# Antibody Fv against a bacterial type II RelE/ParE family toxin

Target sequence: MERLPKVVHNRISNRILSLENNPRPKGAKKLSARDEYRLRVGNYRILYTVSDSESAVTIIAVGHRREVYR

Starting Fv, with heavy (H:) and light (L:) chains numbered sequentially and target residues left unprefixed: VH: EVQLVESGGGLIQPGGSLRLSCAASGFTFRRYYMSWVRQAPGKGLEWVSVIYVYGATDYADSVKGRFTISRDNSKNTLYLQMSSLRAEDTAVYYCARDNRNALDYWGQGTMVTVSS VL: DIQMTQSPFTLSASVGDRVTITCRASQSISNFFNWYQQKPGKAPKLLIYAATTLQSGVPSRFSGSESGTDFTLTISSLQPEDFATYYCQQSYISPETFGQGTKVEIK

Here is the predicted structure of the unmutated complex.
């Protein structure tokens, strides 16, 4: 992932921190057969997993929407 | 009161390894970006590395591949693992909190001296 | 990488003087621009962030301005405690580069 402007890091960070209280927000898309989700932040996508048993969210990837992502 | 206390500096030979720690208190550590900035004796400030709240990291080209920034949110601690140290890495290393725009609080620094 | 060109390198001034330090970014950085003060043997201290906003606890004699990629720190009436080295910094994109510094000395 190329270096991002600070404003983009800030937007991504704010969105990710909000997942602590709402791991499946309105804009999140559940991917295929696993408890994996995609969330959009401007031109970027956040790929993450949710473990309800551990009350944990794990960030898998952050990337530009024009890249090859699920 | 926001406090940042660096430790782990010292004298090391070229090619050696050293791990710096920064103990943070007085704020919600996991919600802030954290950075390392260094200053060679008698010289200006040089940005070294940042770790964002979601775990992404960036490095200065001069240290990329040799230094690793990390954090342990359960211990309110920032780390800098340094390897393949060179004489030009000799500096005071500052830990700094990033408020999403600027480095608003700094520790007092820990001195790293790389010399044969 | 974004270069931050700071001027002057050294500035001699008397208490009460109006002091101006300038910094130019090699490309657009929006308002992701900051000023720091450093006294000998001490860590840097944030003075101004977002180009023009005073950090809490910083005296009102300090001010910042921006025009395009040109940024200015002004001290309206220099005080004895203001003799220090000042650094500008861009925080728009990594590496978050600093200027070379301006040492403000007693004339």
């Amino acid at each position: 992932m190329e270096r991002l402007p600070k404003v983009v890091h800030n937007r991504i960070s704010n969105r990710i921190l909000s997942l602590e209280n709402n791991p499946r927000p309105k804009g999140a898309k559940k991917l295929s057969a696993r408890d994996e989700y995609r969330l959009r932040v401007g031109n970027y996508r956040i790929l993450y997993t949710v473990s309800d048993s551990e009350s944990a969210v794990t960030i898998i990837a952050v990337g530009h929407r024009r890249e090859v992502y699920r | 009161e926001v406090q940042l206390v660096e430790s782990g500096g010292g004298l090391i030979q070229p090619g050696g390894s050293l791990r710096l720690s920064c103990a943070a208190s007085g704020f919600t550590f996991r919600r802030y970006y954290m950075s390392w900035v260094r200053q060679a004796p008698g010289k200006g400030l040089e940005w070294v590395s940042v770790i964002y709240v979601y775990g992404a990291t960036d490095y200065a080209d001069s240290v990329k591949g040799r230094f690793t920034i990390s954090r342990d949110n359960s211990k309110n601690t920032l780390y800098l693992q340094m390897s393949s140290l060179r004489a030009e890495d000799t500096a005071v290393y500052y830990c700094a909190r990033d408020n999403r725009n600027a480095l608003d609080y700094w520790g007092q620094g820990t001195m790293v001296t790389v010399s044969s | 990488d974004i270069q931050m060109t700071q001027s002057p390198f050294t500035l001699s001034a008397s208490v009460g003087d109006r002091v101006t330090i300038t910094c130019r970014a090699s490309q657009s950085i929006s308002n992701f621009f900051n000023w720091y003060q450093q006294k000998p043997g001490k860590a840097p201290k944030l003075l101004i962030y977002a180009a023009t906003t005073l950090q809490s606890g910083v005296p009102s004699r300090f001010s910042g301005s921006e025009s395009g990629t040109d940024f200015t720190l002004t001290i309206s009436s220099l005080q004895p405690e203001d003799f220090a080295t000042y650094y500008c910094q861009q925080s728009y994109i990594s590496p978050e580069t600093f200027g070379q510094g301006t040492k403000v000395e007693i004339k």

All structures and binding changes here were computed, not measured.

## The heavy chain along the target helix

The first mutant combined H:R30->N, H:Y33->I and H:R100->N. H:R30 had a salt bridge to E20, H:Y33 lay against K6 and hydrogen-bonded to H9, N10 and S13, and H:R100 bonded to N10 and N14. This binder was a weaker predicted hit than the starting design. H:N30 only grazed E20, H:I33 kept just K6, and H:N100 lost steady contact. New bonds from H:D58 to R3 and H:N101 to N10 apparently could not compensate.

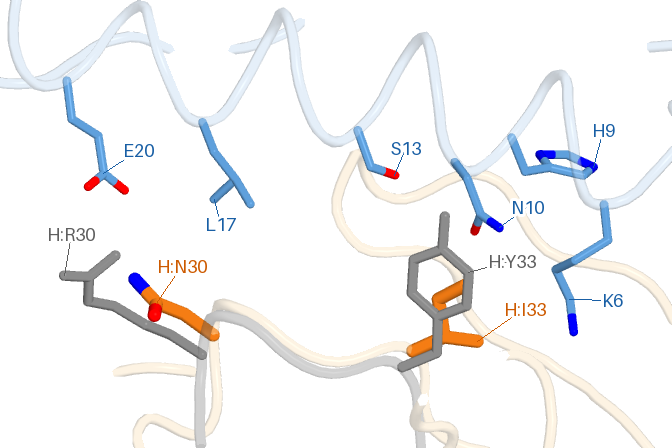
H:Y33->I and H:R30->N near K6, H9, N10, S13 and E20, with old side chains gray, new ones orange and target residues blue. These views use one predicted model apiece and draw its polar contacts as dashes; the description keeps to bonds found in a majority of the models.

H:Y54->N replaced a CDR-H2 tyrosine that bonded to H9 and rested on I12, S13, I16 and V62. With it, predicted affinity fell sharply. No reliable pose emerged, probably because a small polar side chain cannot cover this largely hydrophobic patch.

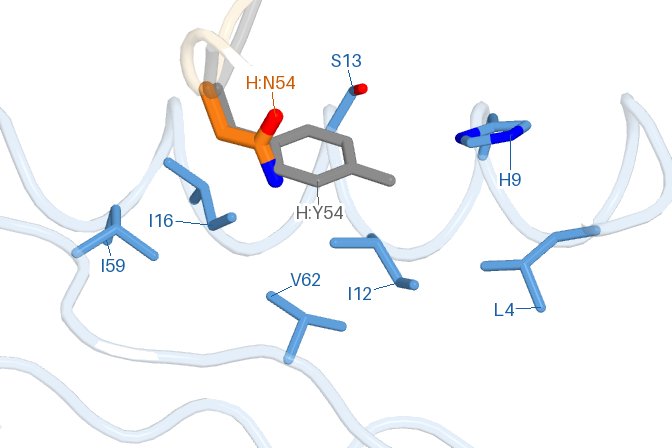
H:Y54->N laid onto the earlier pose, near H9, I12, I16 and V62.

H:Y33->V came with L:F32->L and L:P95->M. Alongside the tyrosine's helix contacts, L:F32 had covered K6 and V7, while L:P95 skimmed R3. The bottom line was much poorer predicted binding. L:M95 reached R3, but neither H:V33 nor L:L32 held the target, and H:R100 lost its hold on N10. Shrinking both aromatics may have left K6 poorly enclosed.

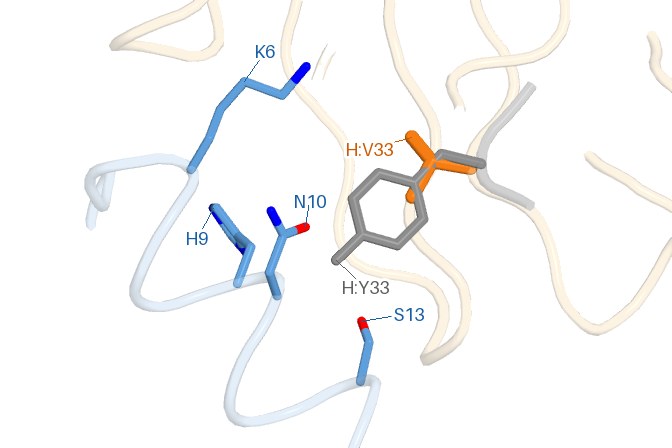
H:Y33->V beside K6, H9, N10 and S13.

## The target's N-terminal loop and the helix's edges

H:D58->Y changed a CDR-H2 aspartate that only brushed R3 and H9. In its presence, modelled binding appeared enhanced. The ring lay against E2, R3 and H9 and bonded to the E2 backbone, while H:Y54 gained M1 and H:Y52 traded its H9 hydrogen bond for contact with K6. The longer side chain probably bridged loop and helix. This became the best design so far.

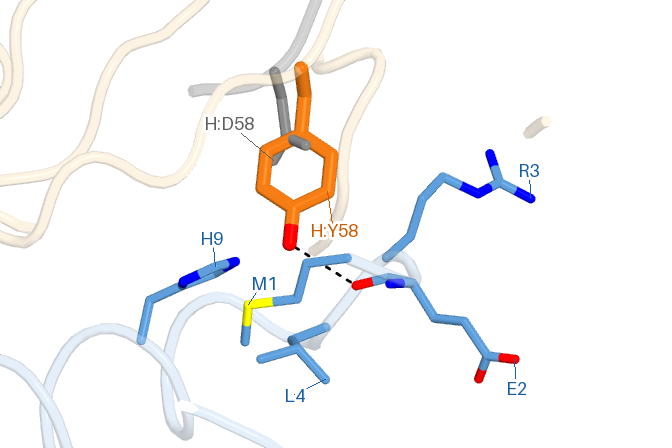
H:D58->Y among M1, E2, R3, L4 and H9.

The next mutant carried H:R31->Y, H:R100->N and L:S94->T. H:R31 had touched L17 and paired with E20, H:R100 held N10 and N14, and L:S94 made a backbone hydrogen bond with R3. Binding-wise, the prediction was unchanged, so the replacements were not kept. H:Y31 made only glancing contact and H:N100 nothing steady, suggesting that neither arginine was essential. L:T94 kept the backbone bond.

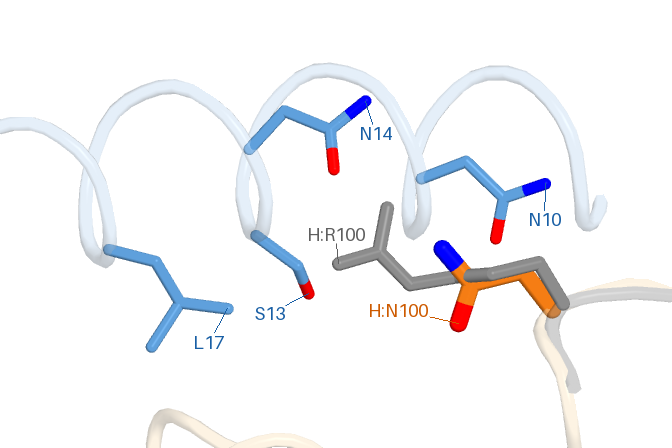
H:R100->N near N10, S13, N14 and L17.

L:S91->T altered a CDR-L3 serine at the fringe of K6. The mutant was a comparable predicted hit to the best design so far and was set aside. Threonine stayed equally peripheral, so its extra methyl probably had little to touch.

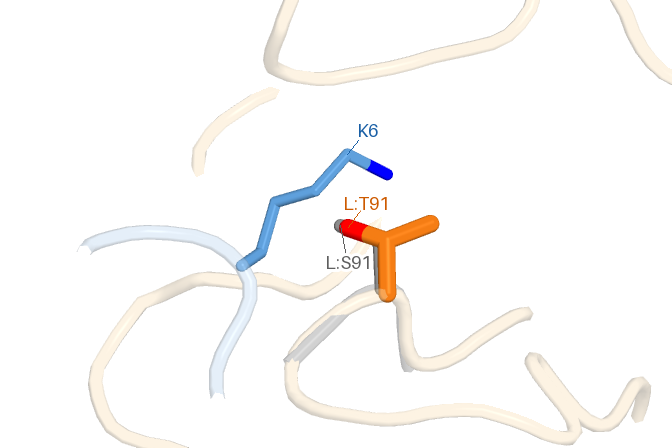
L:S91->T beside K6.

## The heavy-chain loops around H9 and N10

H:Y33->K, H:Y52->W and H:R100->I were made together. H:Y33 had spanned K6 to S13, H:Y52 leaned on K6 and H9, and H:R100 bonded to N10 and N14. With these in the binder, predicted affinity dropped steeply. The complex could not be placed with confidence. A positive charge near K6 or crowding by tryptophan could have contributed.

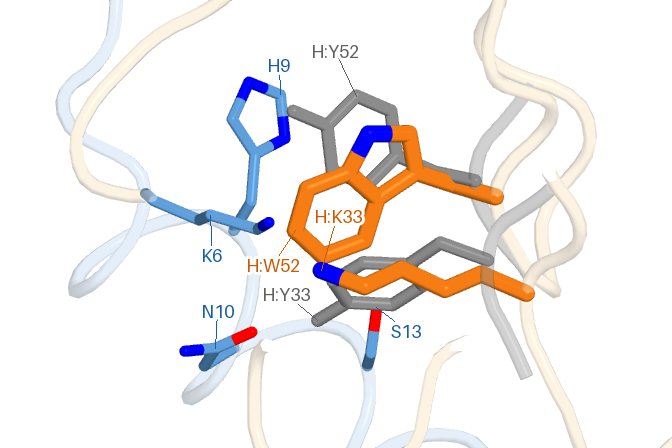
H:Y33->K and H:Y52->W near K6, H9, N10 and S13.

Another mutant joined H:V53->I, H:R100->A and H:N101->Y. H:V53 had sat on S13 and L17, H:R100 engaged N10 and N14, and H:N101 grazed K6. The bottom line was improved predicted binding, and all three were carried forward as the best design so far. H:I53 covered the same residues, H:A100 kept only the backbone bond to N10, and H:Y101 had no stable contact. The contacts did not explain the gain, and no replacement could be credited alone.

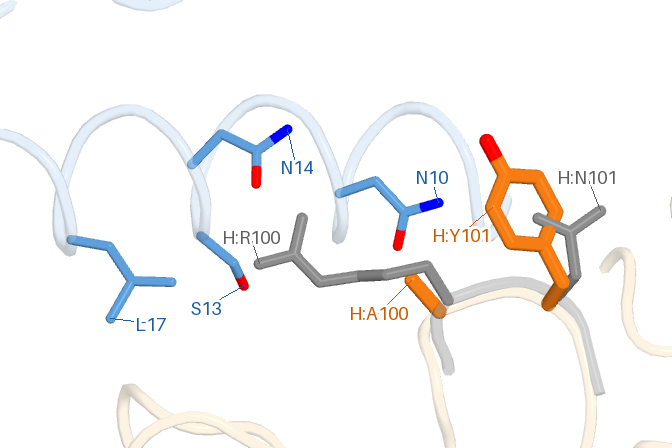
H:R100->A and H:N101->Y near N10, S13, N14 and L17.

## CDR-H2 and the light chain around R3 and K6

H:Y58->M was combined with L:F32->W and L:I93->F. H:Y58 had contacted E2, R3 and H9, by now hydrogen-bonding to H9 as well as E2. L:F32 covered K6 and V7, and L:I93 lay along R3, L4 and P5. In their presence, computed binding appeared diminished. The light-chain replacements kept their partners, whereas H:M58 retained only R3, making the lost tyrosine the likeliest cause.

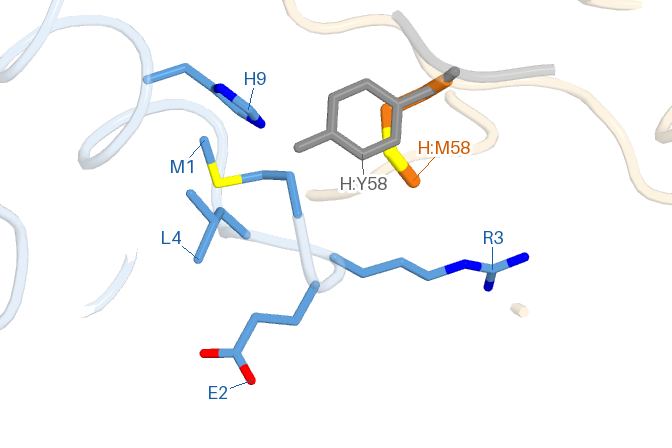
H:Y58->M among M1, E2, R3, L4 and H9.

H:Y52->N removed the ring that leaned on K6 and H9. Binding-wise, this mutant was predicted to be severely impaired. It had no dependable pose, suggesting that asparagine was too small to support those side chains.

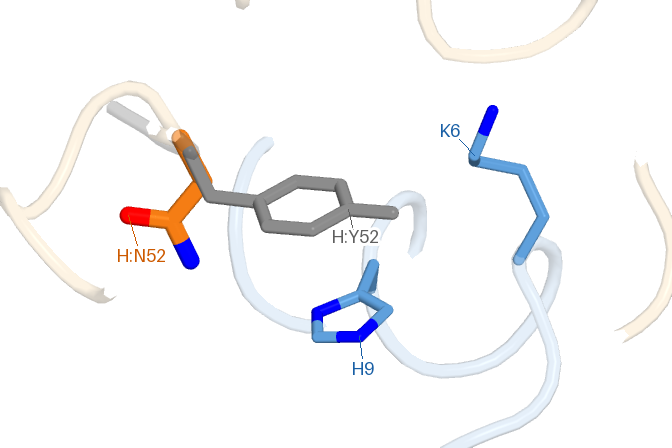
H:Y52->N laid onto the earlier pose, beside K6 and H9.

H:Y58->H put a smaller ring at the position spanning E2, R3 and H9. This binder was a weaker predicted hit than the best design so far. Histidine rested on R3 alone, probably lacking the reach for tyrosine's hydrogen bonds.

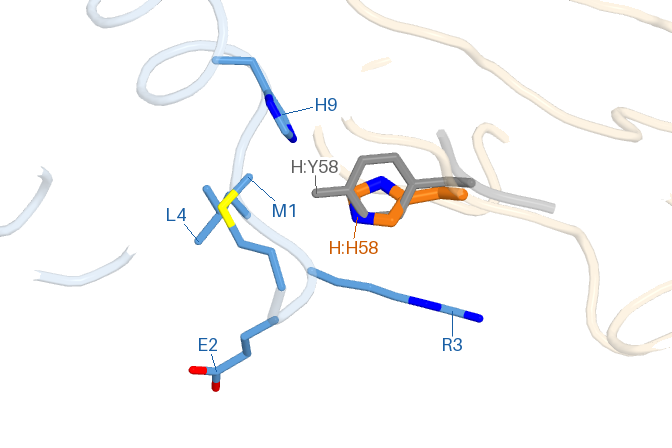
H:Y58->H among M1, E2, R3, L4 and H9.

L:E96->Y replaced a CDR-L3 glutamate salt-bridged to K6. With it, predicted affinity held, and the replacement was not adopted. The tyrosine only skimmed K6 and H9. The salt bridge seemed dispensable, perhaps because H:D98 also paired with K6.

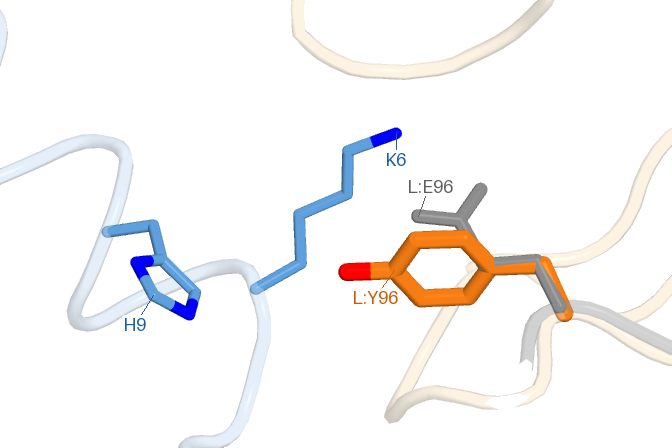
L:E96->Y beside K6 and H9.

H:R31->K accompanied the reversions H:Y58->D and H:A100->R. H:R31 had contacted L17 and E20, H:Y58 linked loop and helix, and H:A100 bonded to N10 through its backbone. The bottom line was poorer predicted binding. H:R100 regained N14, but H:K31 missed E20 and H:D58 hardly reached R3 and H9. Since position 31 had tolerated losing its salt bridge before, position 58 was the likelier cause.

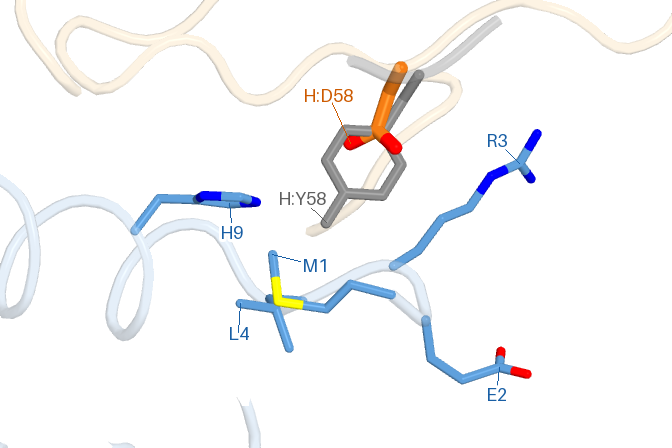
H:Y58->D among M1, E2, R3, L4 and H9.

L:S91->T was tried again in the current background, where the serine still grazed K6. In its presence, modelled binding appeared unaffected, and serine stayed. Threonine again added no real contact.

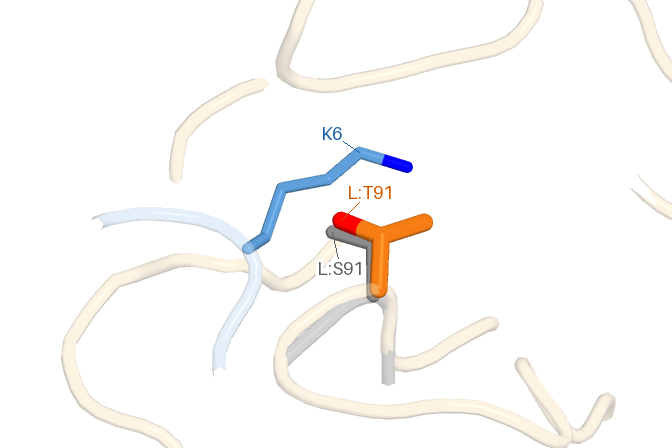
L:S91->T next to K6.

H:Y58->L, H:A100->D and L:I93->Q changed the residues holding E2, R3 and H9, bonding to N10, and lining R3 to P5, respectively. Binding-wise, the mutant was heavily impaired in the prediction. H:D100 still held N10, but H:L58 kept only E2, L:Q93 made little contact, and L:S94 lost its bond to R3. Loosening the N-terminal loop from both chains probably explained the large drop.

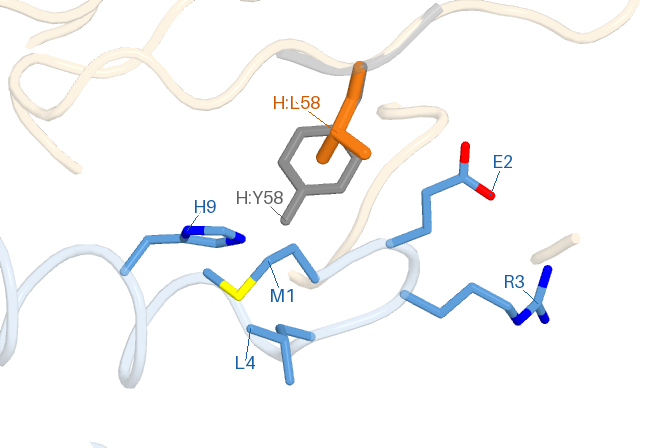
H:Y58->L among M1, E2, R3, L4 and H9.

H:Y58->D was then made alone, removing the tyrosine from E2, R3 and H9. This was a weaker predicted hit than the best design so far. Aspartate scarcely touched R3 and H9, so shape seemed to matter more here than a charge opposite to R3's.

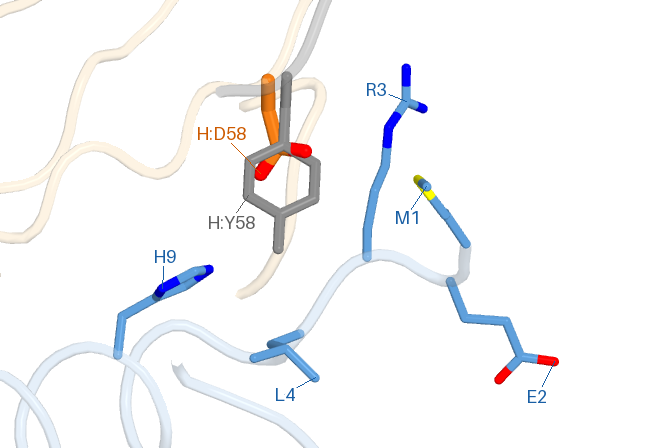
H:Y58->D near M1, E2, R3, L4 and H9.

## Position 33 and its neighbours on the helix

H:Y33->D was combined with L:S94->A and L:E96->Y. H:Y33 had contacted K6, H9, N10 and S13, L:S94 bonded to R3, and L:E96 paired with K6. With these in the binder, predicted affinity held, and none was retained. H:D33 bonded to H9, L:A94 kept the backbone bond, and L:Y96 brushed K6, which gained a bond from the H:N99 backbone. The new polar contacts may have offset the losses, so tyrosine was not strictly required at 33.

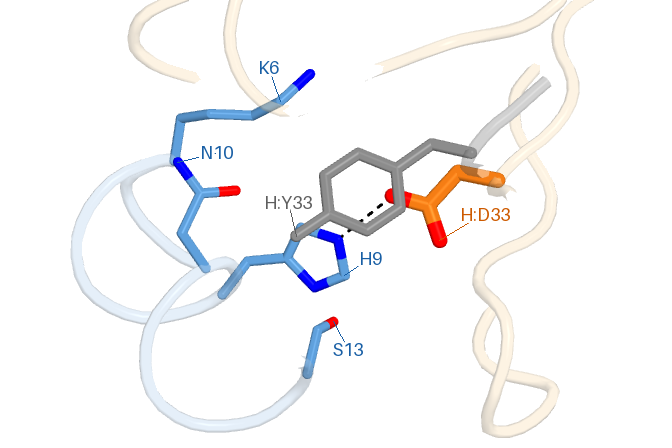
H:Y33->D beside K6, H9, N10 and S13.

H:Y33->N, H:Y54->R and H:Y58->R replaced the tyrosines on the helix face, on the M1, I12, I16 and V62 patch, and against E2, R3 and H9. The bottom line was far poorer predicted binding. No credible pose remained, plausibly because arginine suited neither the hydrophobic patch nor the neighbourhood of R3.

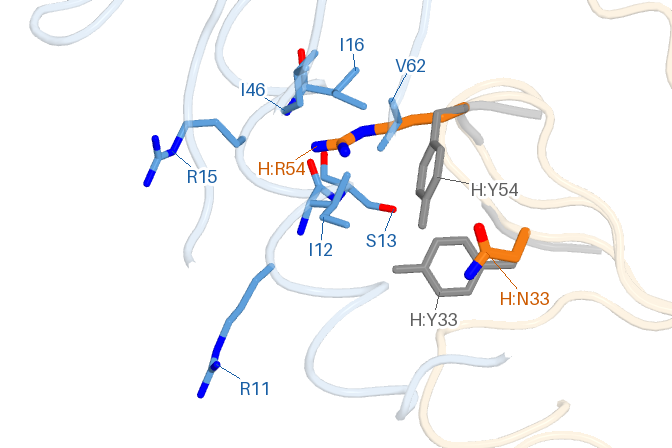
H:Y54->R and H:Y33->N laid onto the earlier pose, near I12, S13, I16 and V62.

## The interface as a whole

The best design overall carried H:V53->I, H:D58->Y, H:R100->A and H:N101->Y. It had a confidently modelled interface and stronger predicted binding than the start.

Final sequence: VH: EVQLVESGGGLIQPGGSLRLSCAASGFTFRRYYMSWVRQAPGKGLEWVSVIYIYGATYYADSVKGRFTISRDNSKNTLYLQMSSLRAEDTAVYYCARDNAYALDYWGQGTMVTVSS VL: DIQMTQSPFTLSASVGDRVTITCRASQSISNFFNWYQQKPGKAPKLLIYAATTLQSGVPSRFSGSESGTDFTLTISSLQPEDFATYYCQQSYISPETFGQGTKVEIK

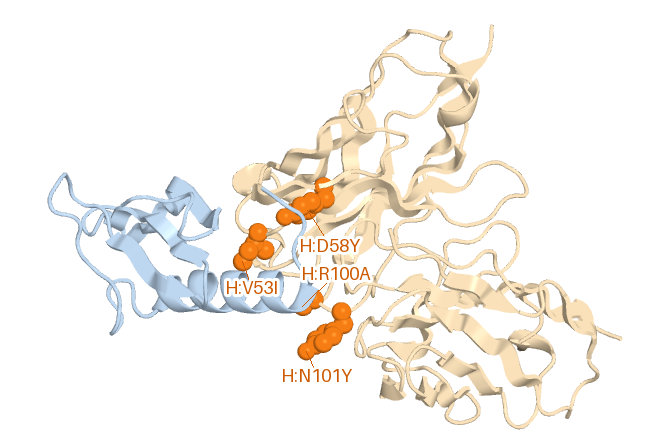
The whole final complex, with the target pale blue, the binder pale orange and side chains that differ from the start as orange spheres.

The predictions favored CDR-H2 tyrosines: H:Y52 against K6 and H9, H:Y54 over I12, I16 and V62, and H:Y58 joining E2 and R3 to H9. Beside them, the best design had aliphatic H:I53 on L17, aromatic L:F32 over K6 and V7, and hydrophobic L:I93 along R3 to P5, though these were never varied alone. H:Y33 bonded along the helix, and only aspartate replaced it without a predicted loss, in a combined mutant.

H:D98 paired with K6 and H:R30 with E20, while the charges at H:31, H:100 and L:96 appeared dispensable. H:100 and L:94 could bond through their backbones with varied side chains. The predictions argued against asparagine at H:52 or H:54, shorter side chains at H:58, and combinations that stripped several aromatics from the interface.